Mutating a minibinder against a Lachnoanaerobaculum phage tail fibre protein

The target was the phage tail fibre protein N-terminal domain-containing protein from Lachnoanaerobaculum.

Target sequence: MANAVILNQAKLKLLRARSGDIPFPIVTHMAFGTGGVSAGGEAIEPNENATSLVHEVLRKALDSHSFDNNKTMKYTGTIRNNECVGEKISELALVDSDGDIVCIKTFSAKQKDADIEMTFDIYDTF

Starting minibinder sequence: DYYYINDNVLLSKDGLAFLRADDEQSKELLKLGRELSKKTGKPFYFKDSDDDDFEESVEKHLKRV

Predicted starting complex, target first:
């Protein structure tokens, strides 16, 4: 399983937030997309300079977040049965309160139909 | 209550299937979940995670329904 790639824009926002130049950009949403794989079906490693998913098809509020005493934050998001029906999900991202993408994870496409509810976790750690 | 069929698959007593991915087994588990869904007429739940809190996730889902 490939790890999420933290985007450079998110790193820069953290520096600005820490200095007091901007409010802290909390993580609020998960986004899902279909453009995370090559024509041959291989997951494409996200570019750290990217600012968006390749082809976003859903953005919704996180189910939850939970802190692990190992200095890890887990964020959970769900594609419900009636969402993204007919899509081949291959990328996901965390989104902050400004609507900016924080990190991107890509993986082999998973067919989303009405017979399945899919839950995804993304882990954030320093 | 629910019970494990194998390390990655739980069934509720009502026949609702809950599956978690191992990346290597994701394809086969999705295939199994679809087969169970077809047989039961119910959707199935798939968690794309390999961590130890799968049972907690299943219990939260069961409470929502």
């Amino acid at each position: 399983m490939a790890n999420a790639v933290i985007l450079n824009q998110a790193k820069l926002k953290l520096l600005r937030a820490r200095s007091g130049d901007i409010p802290f950009p909390i993580v609020t949403h998960m986004a899902f997309g279909t453009g995370g794989v090559s024509a041959g079906g291989e997951a494409i490693e996200p570019n750290e300079n990217a600012t968006s998913l390749v082809h976003e098809v859903l953005r919704k509020a996180l189910d939850s977040h939970s802190f692990d005493n190992n200095k890890t934050m887990k964020y959970t998001g769900t594609i419900r049965n009636n969402e993204c029906v007919g899509e081949k999900i291959s990328e996901l991202a965390l989104v902050d309160s400004d609507g900016d993408i924080v990190c991107i994870k890509t993986f082999s496409a998973k067919q989303k139909d009405a017979d399945i509810e899919m839950t995804f976790d993304i882990y954030d750690t320093f | 209550d629910y019970y494990y069929i194998n390390d990655n698959v739980l069934l509720s007593k009502d026949g609702l299937a809950f599956l978690r991915a191992d990346d290597e087994q994701s394809k086969e588990l999705l295939k199994l979940g679809r087969e169970l869904s077809k047989k039961t007429g119910k959707p199935f739940y798939f968690k794309d995670s390999d961590d130890d809190d799968f049972e907690e996730s299943v219990e939260k889902h069961l409470k929502r329904v």

All the structures and binding effects described here were computed, and none was measured.

We begin with mutant p.Phe46Tyr; its predicted target binding was preserved. On the binder's fourth strand, Phe46 rested against the target's Lys110 and Ile116, while its backbone hydrogen-bonded to the target's Glu117 and Thr119. Tyrosine did the same, and its extra hydroxyl found no partner on the target. The starting design remained the parent sequence, the best so far and the basis for the next mutation.

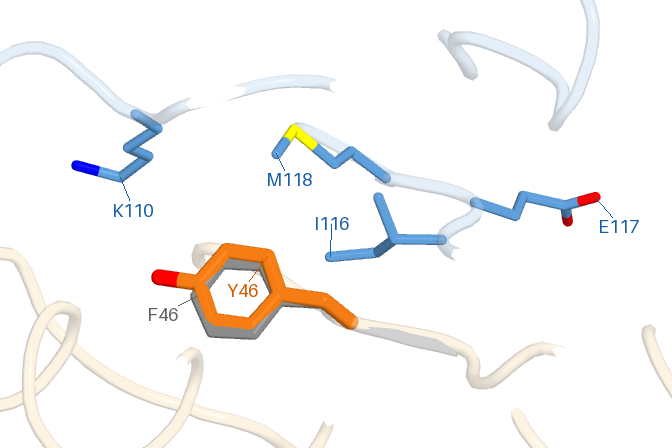
Binder mutation p.Phe46Tyr, with the old side chain in gray, the new one in orange, and target Lys110, Ile116, Glu117 and Met118 in blue. Only one of the repeated predictions is pictured each time, with dashes for its possible hydrogen bonds; some don't hold up in repeat predictions, and the text doesn't count them.

The verdict on p.Phe46His was reduced predicted binding. With histidine, the binder could not be placed reliably on the target. This smaller, more polar ring was probably a poor cover for the target's Ile116 and the hydrocarbon stem of Lys110. Phenylalanine stayed.

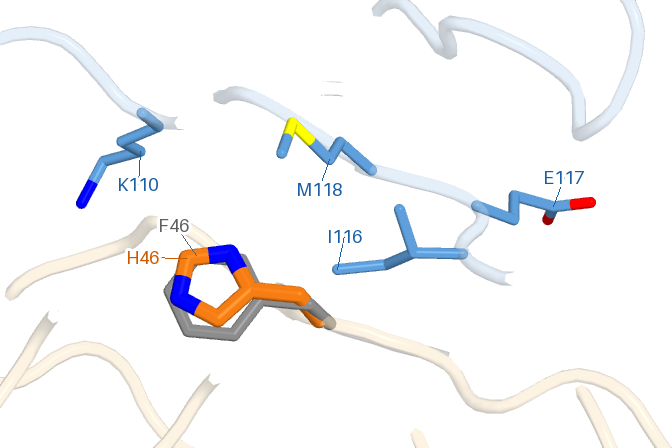
Mutation p.Phe46His beside target Lys110, Ile116, Glu117 and Met118.

It seemed that p.Arg34Glu, when placed in the parent sequence, was unfavorable to modelled binding. From the binder's first helix, Arg34 had formed salt bridges with Asp113 and Asp115 in a target loop. Glutamate gave these up and put a negative charge near Asp113, so attraction presumably became repulsion. The binder's Asp51 also lost its salt bridge to target Lys74. Arginine was kept.

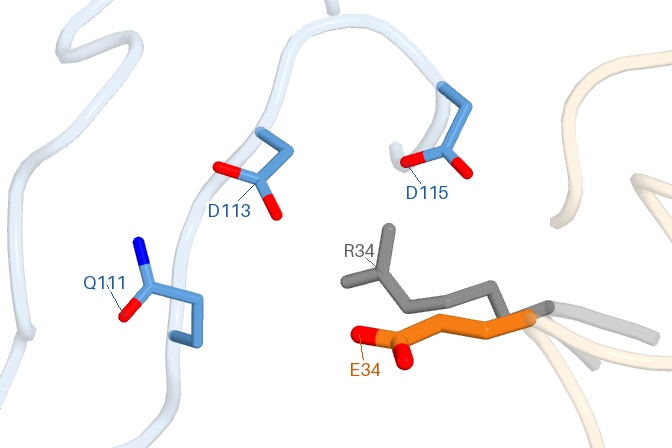
Mutation p.Arg34Glu with target Gln111, Asp113 and Asp115.

Next came mutant p.Leu19Ile + p.Gln25Glu + p.Phe46Tyr; computed target binding was enhanced. Neither position 19, on the binder's third strand, nor position 25, on its first helix, touched the target consistently before or after. Tyr46 kept the old contacts and also reached target Met118, and the binder's Lys47 no longer sat close to the like-charged target Lys74. Since tyrosine alone had made no clear difference, the gain apparently needed one or both of its companions, though we cannot say which. All three entered the parent sequence.

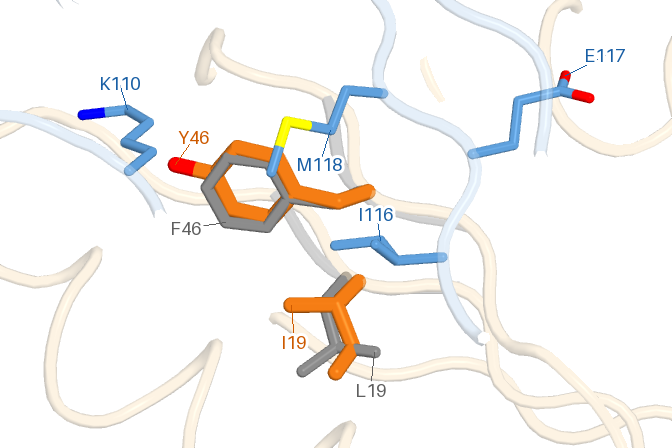
Mutations p.Phe46Tyr and p.Leu19Ile, shown with target Lys110, Ile116, Glu117 and Met118.

For p.Ser49Glu, the prediction was essentially unchanged binding. In the loop after the binder's fourth strand, Ser49 had hydrogen-bonded to target Asp121, whereas glutamate formed a salt bridge with target Lys105. The neighboring binder residue Asp48 switched its own salt bridge from target Lys110 to Lys105. These exchanges may have roughly cancelled, and serine stayed.

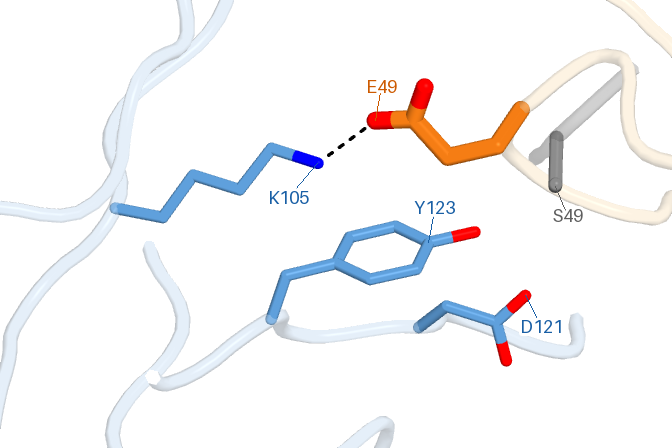
Mutation p.Ser49Glu with target Lys105, Asp121 and Tyr123.

Placing p.Asp48Arg in the parent sequence appeared to work against predicted binding. The binder's Asp48 had paired with target Lys110, leaned on Phe120 and made a backbone hydrogen bond to Thr119. Arginine lay against target Phe107 and Phe120, but lost the salt bridge and the backbone bond, and brought positive charge near both Lys105 and Lys110. The binder's Tyr45 also let go of target Thr119. This lysine-lined patch seemed ill suited to a basic residue, and the mutation was dropped.

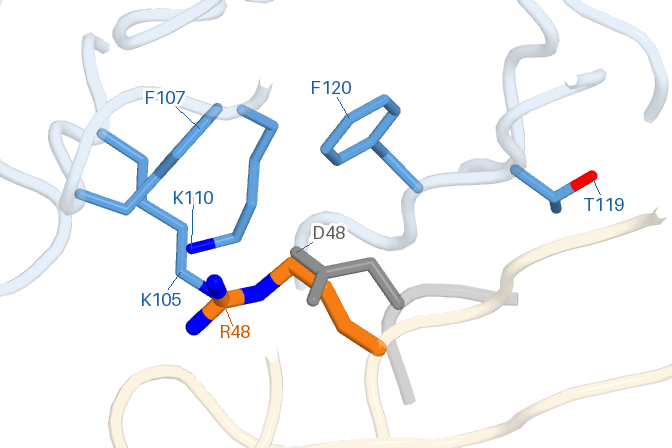
Mutation p.Asp48Arg among target Lys105, Phe107, Lys110, Thr119 and Phe120.

With mutant p.Phe18Tyr, modelled target binding was strengthened. Neither ring at this position on the binder's third strand made lasting contact with the target. The only change noted at the interface was the loss of a hydrogen bond from binder His61 to target Glu117, so the contacts did not explain the gain. Tyr18 joined the parent sequence.

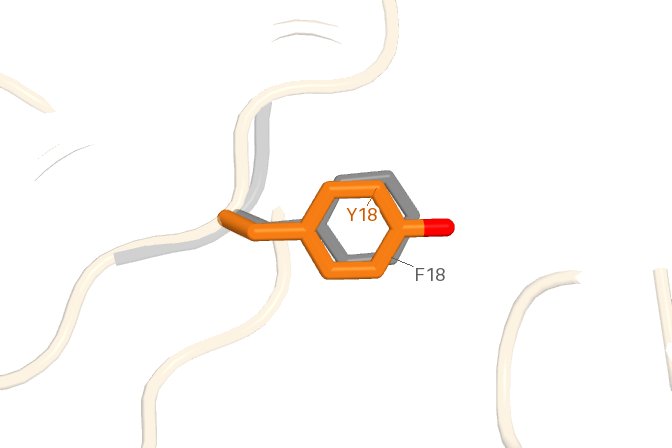
Mutation p.Phe18Tyr, with no target residue near enough to show.

The computed verdict on p.Asp14Asn was binding much as before. This binder loop position had no stable target contact as either the acid or the amide, which probably explains why removing its charge mattered little. Aspartate was retained.

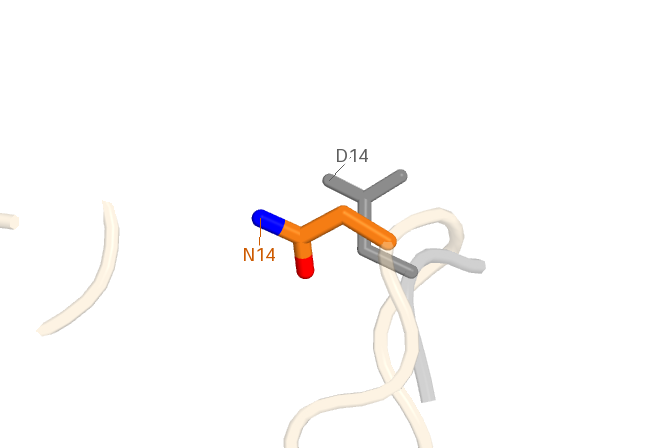
Mutation p.Asp14Asn, with no target residue close enough to appear.

The combination p.Asp23Asn + p.Phe44Lys + p.Tyr46Glu looked strongly unfavorable to predicted binding. On the binder's first helix, Asp23 had formed a salt bridge with target Lys110. Binder Phe44 had covered target Asp115 and Ile116, with backbone bonds to Asp115 and Glu117, while Tyr46 covered Lys110, Ile116 and Met118. The variant had no dependable bound arrangement. Replacing both rings over Ile116 with charged groups was a plausible cause, but the three effects could not be separated. None was kept.

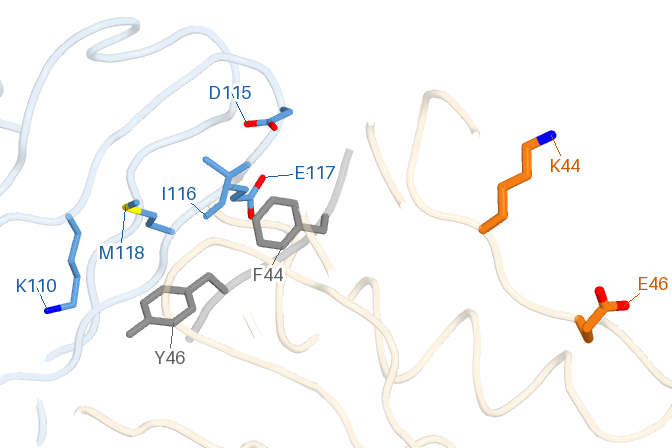
Mutations p.Tyr46Glu and p.Phe44Lys, overlaid on the parent's pose, with target Lys110, Asp115, Ile116, Glu117 and Met118.

Then came mutant p.Ala17Tyr; its predicted target binding was improved. Like alanine, the much larger tyrosine on the binder's third strand made no sustained contact with the target. It might have helped the binder's own packing, but the contacts offered no explanation. Tyr17 was carried into the parent sequence.

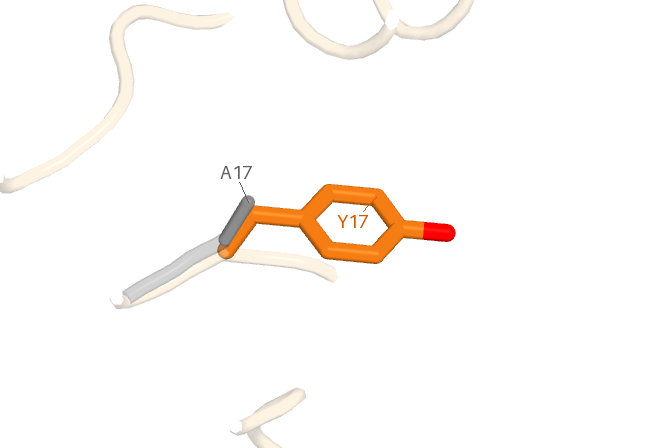
Mutation p.Ala17Tyr, with no target residue within drawing range.

The verdict on p.Arg64Tyr was weaker modelled binding. From the binder's second helix, Arg64 had lain against target Arg80, despite their like charges, and formed a salt bridge with target Glu117. Tyrosine still touched Arg80 but could not supply the salt bridge, and binder Asp51 lost its pairing with target Lys74. The attraction to Glu117 apparently outweighed any repulsion from Arg80, and arginine stayed.

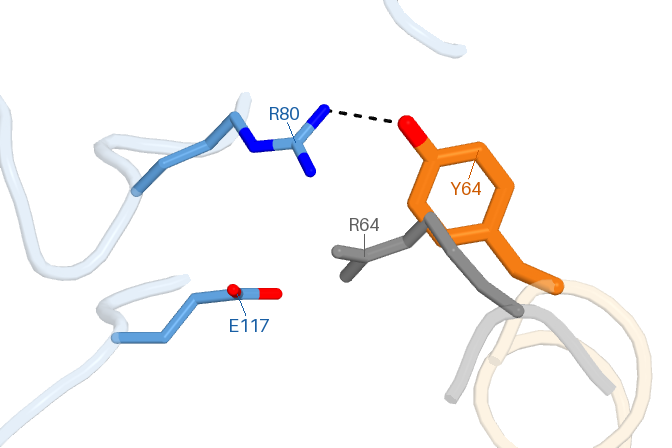
Mutation p.Arg64Tyr with target Arg80 and Glu117.

In the parent sequence, p.Lys60Met seemed highly detrimental to computed binding. Lys60, also on the binder's second helix, had only grazed target Ser64. With methionine the binder shifted, and the new side chain met target Lys110, Met118 and Phe120. Meanwhile, binder Tyr45 lost its hold on target Thr119, and binder Asp48 stopped resting against Lys110. The nonpolar side chain may have favored a competing, poorer arrangement. It was not adopted.

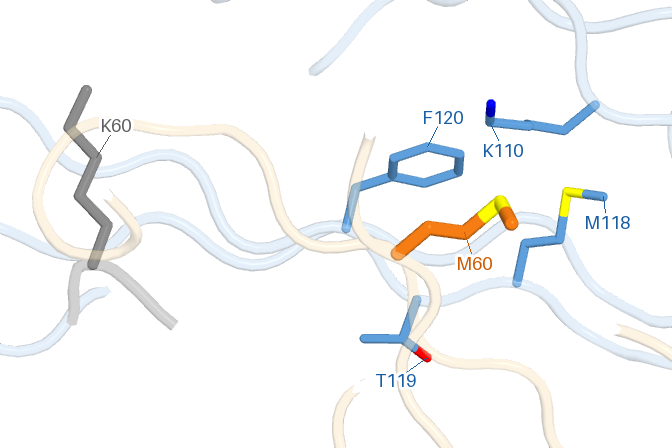
Mutation p.Lys60Met, with the old binder overlaid on the new pose, beside target Lys110, Met118, Thr119 and Phe120.

For mutant p.Asp23Val + p.Lys47Trp + p.Asp48Phe, predicted target binding was greatly diminished. The binder's Asp23 and Asp48 had both paired with target Lys110, and its Lys47 with target Asp121. With all three made hydrophobic, no trustworthy complex emerged. The combined loss of charge pairing was a likely reason, although no single mutation could be blamed. The parent sequence stood.

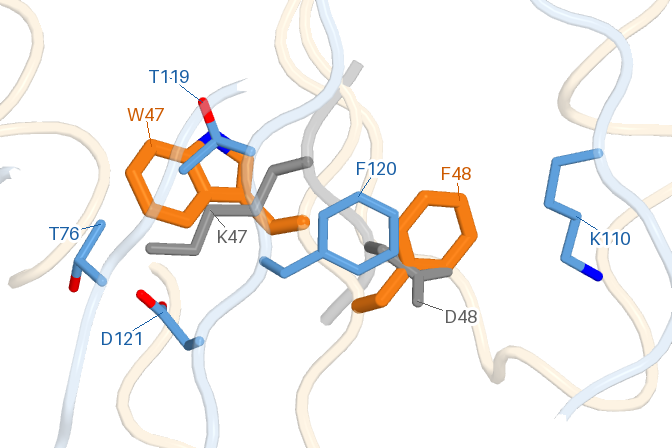
Mutations p.Asp48Phe and p.Lys47Trp with target Thr76, Lys110, Thr119, Phe120 and Asp121.

The verdict on p.Asp48Trp was sharply reduced predicted binding. Tryptophan kept the backbone bond to target Thr119 and spread across target Met1, Lys105, Phe107, Lys110 and Phe120, but it gave up the salt bridge to Lys110. Notice that touching more of the target did not compensate. Together with the arginine result, this suggested that the site preferred a compact acid to a bulky side chain. Asp48 remained.

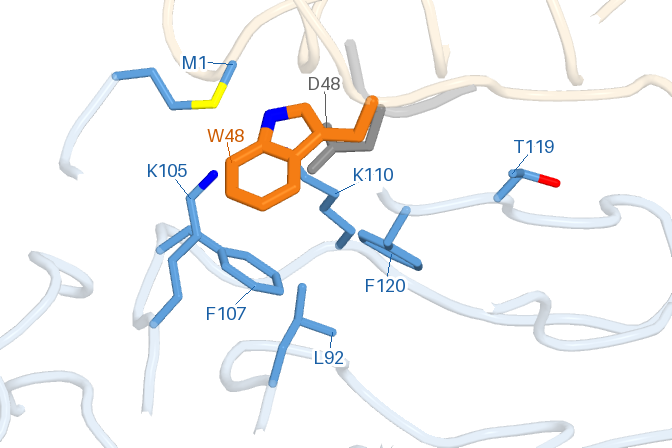
Mutation p.Asp48Trp among target Met1, Leu92, Lys105, Phe107, Lys110, Thr119 and Phe120.

It seemed that p.Lys60Thr, when placed in the parent sequence, was inconsequential for modelled binding. Threonine lost the glancing contact with target Ser64. Elsewhere, binder Asp23 and Ser26 gained hydrogen bonds to target Ser108 and Lys110, respectively, while binder Asp48 eased off Lys110. Lysine itself thus appeared dispensable, so the earlier result probably reflected what methionine introduced. The parent sequence kept Lys60.

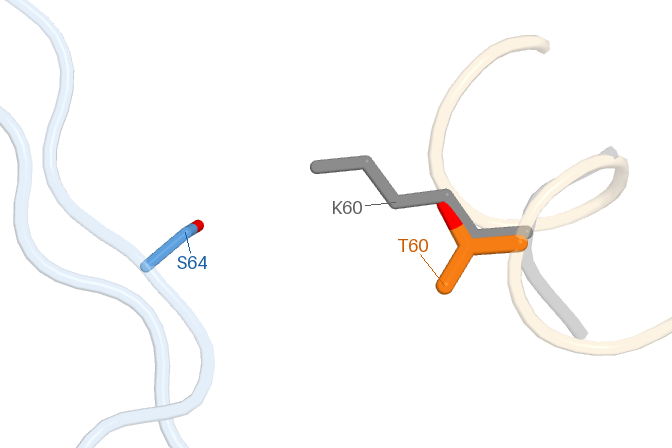
Mutation p.Lys60Thr with target Ser64.

In mutant p.Asp23Tyr + p.His61Asn + p.Arg64Phe, computed target binding fell steeply. The binder's Tyr23 and Phe64 made no persistent target contacts, forfeiting the salt bridges to target Lys110 and Glu117. Asn61, like histidine, only brushed Glu117. Binder Ser26 and Tyr46 gained hydrogen bonds to target Lys110, but binder Tyr45 lost contact with target Thr119. The missing salt bridges probably mattered, though the individual contributions were unresolved. All three mutations were discarded.

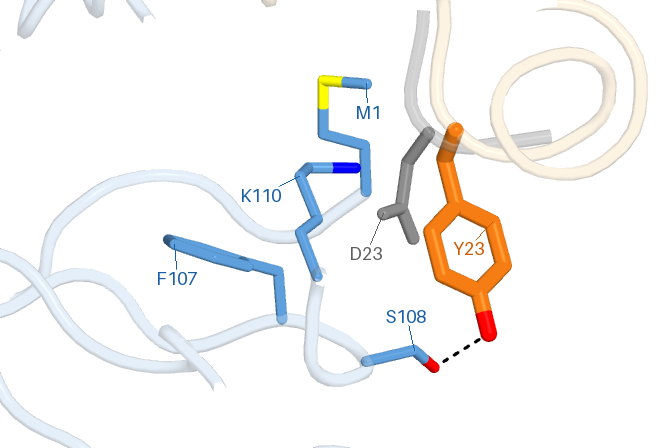
Mutation p.Asp23Tyr with target Met1, Phe107, Ser108 and Lys110.

The best design overall was therefore p.Ala17Tyr + p.Phe18Tyr + p.Leu19Ile + p.Gln25Glu + p.Phe46Tyr. It was predicted to bind far better than the starting design, with a confidently modelled interface.

Final minibinder sequence: DYYYINDNVLLSKDGLYYIRADDEESKELLKLGRELSKKTGKPFYYKDSDDDDFEESVEKHLKRV

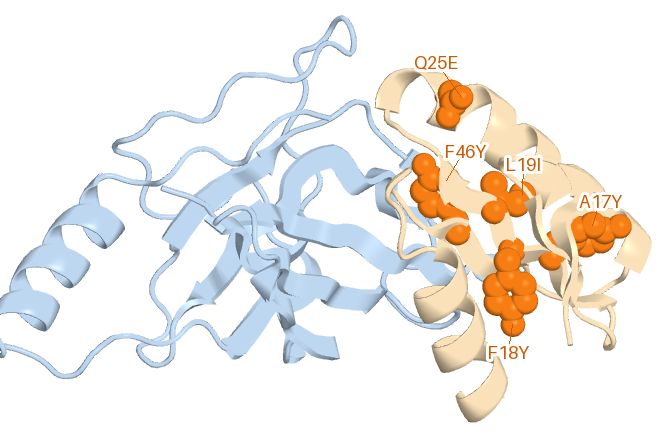
The whole final complex, with the target in pale blue, the binder in pale orange, and side chains that differ from the start as orange spheres.

So what did this target want? The predictions favored a binder strand, Phe44 to Tyr46 and continuing to Asp48, whose backbone paired with target Asp115, Glu117 and Thr119. Aromatic rings at binder positions 44 and 46 covered target Ile116, with phenylalanine or tyrosine suiting position 46, while binder Tyr45 held target Thr119.

Around that strand, the predictions favored complementary charges. The clearest cases were the binder's Asp48 facing target Lys110, its Arg64 facing Glu117, and its Arg34 beside the acidic target loop, although Arg34 ended up hydrogen-bonded to the backbone of Gln111. Binder Asp23 with target Lys110, binder Lys47 with target Asp121, and binder Asp51 and Asp53 with target Lys74 completed the pattern, but were never tested singly.

In the binder, the predictions argued against histidine at 46, an acid at 34, bulky or basic residues at 48, methionine at 60, and trading salt bridges for aromatic bulk. They favored keeping the established interface while exploring positions outside it, such as 17 and 18, where tyrosines helped without any steady contact with the target.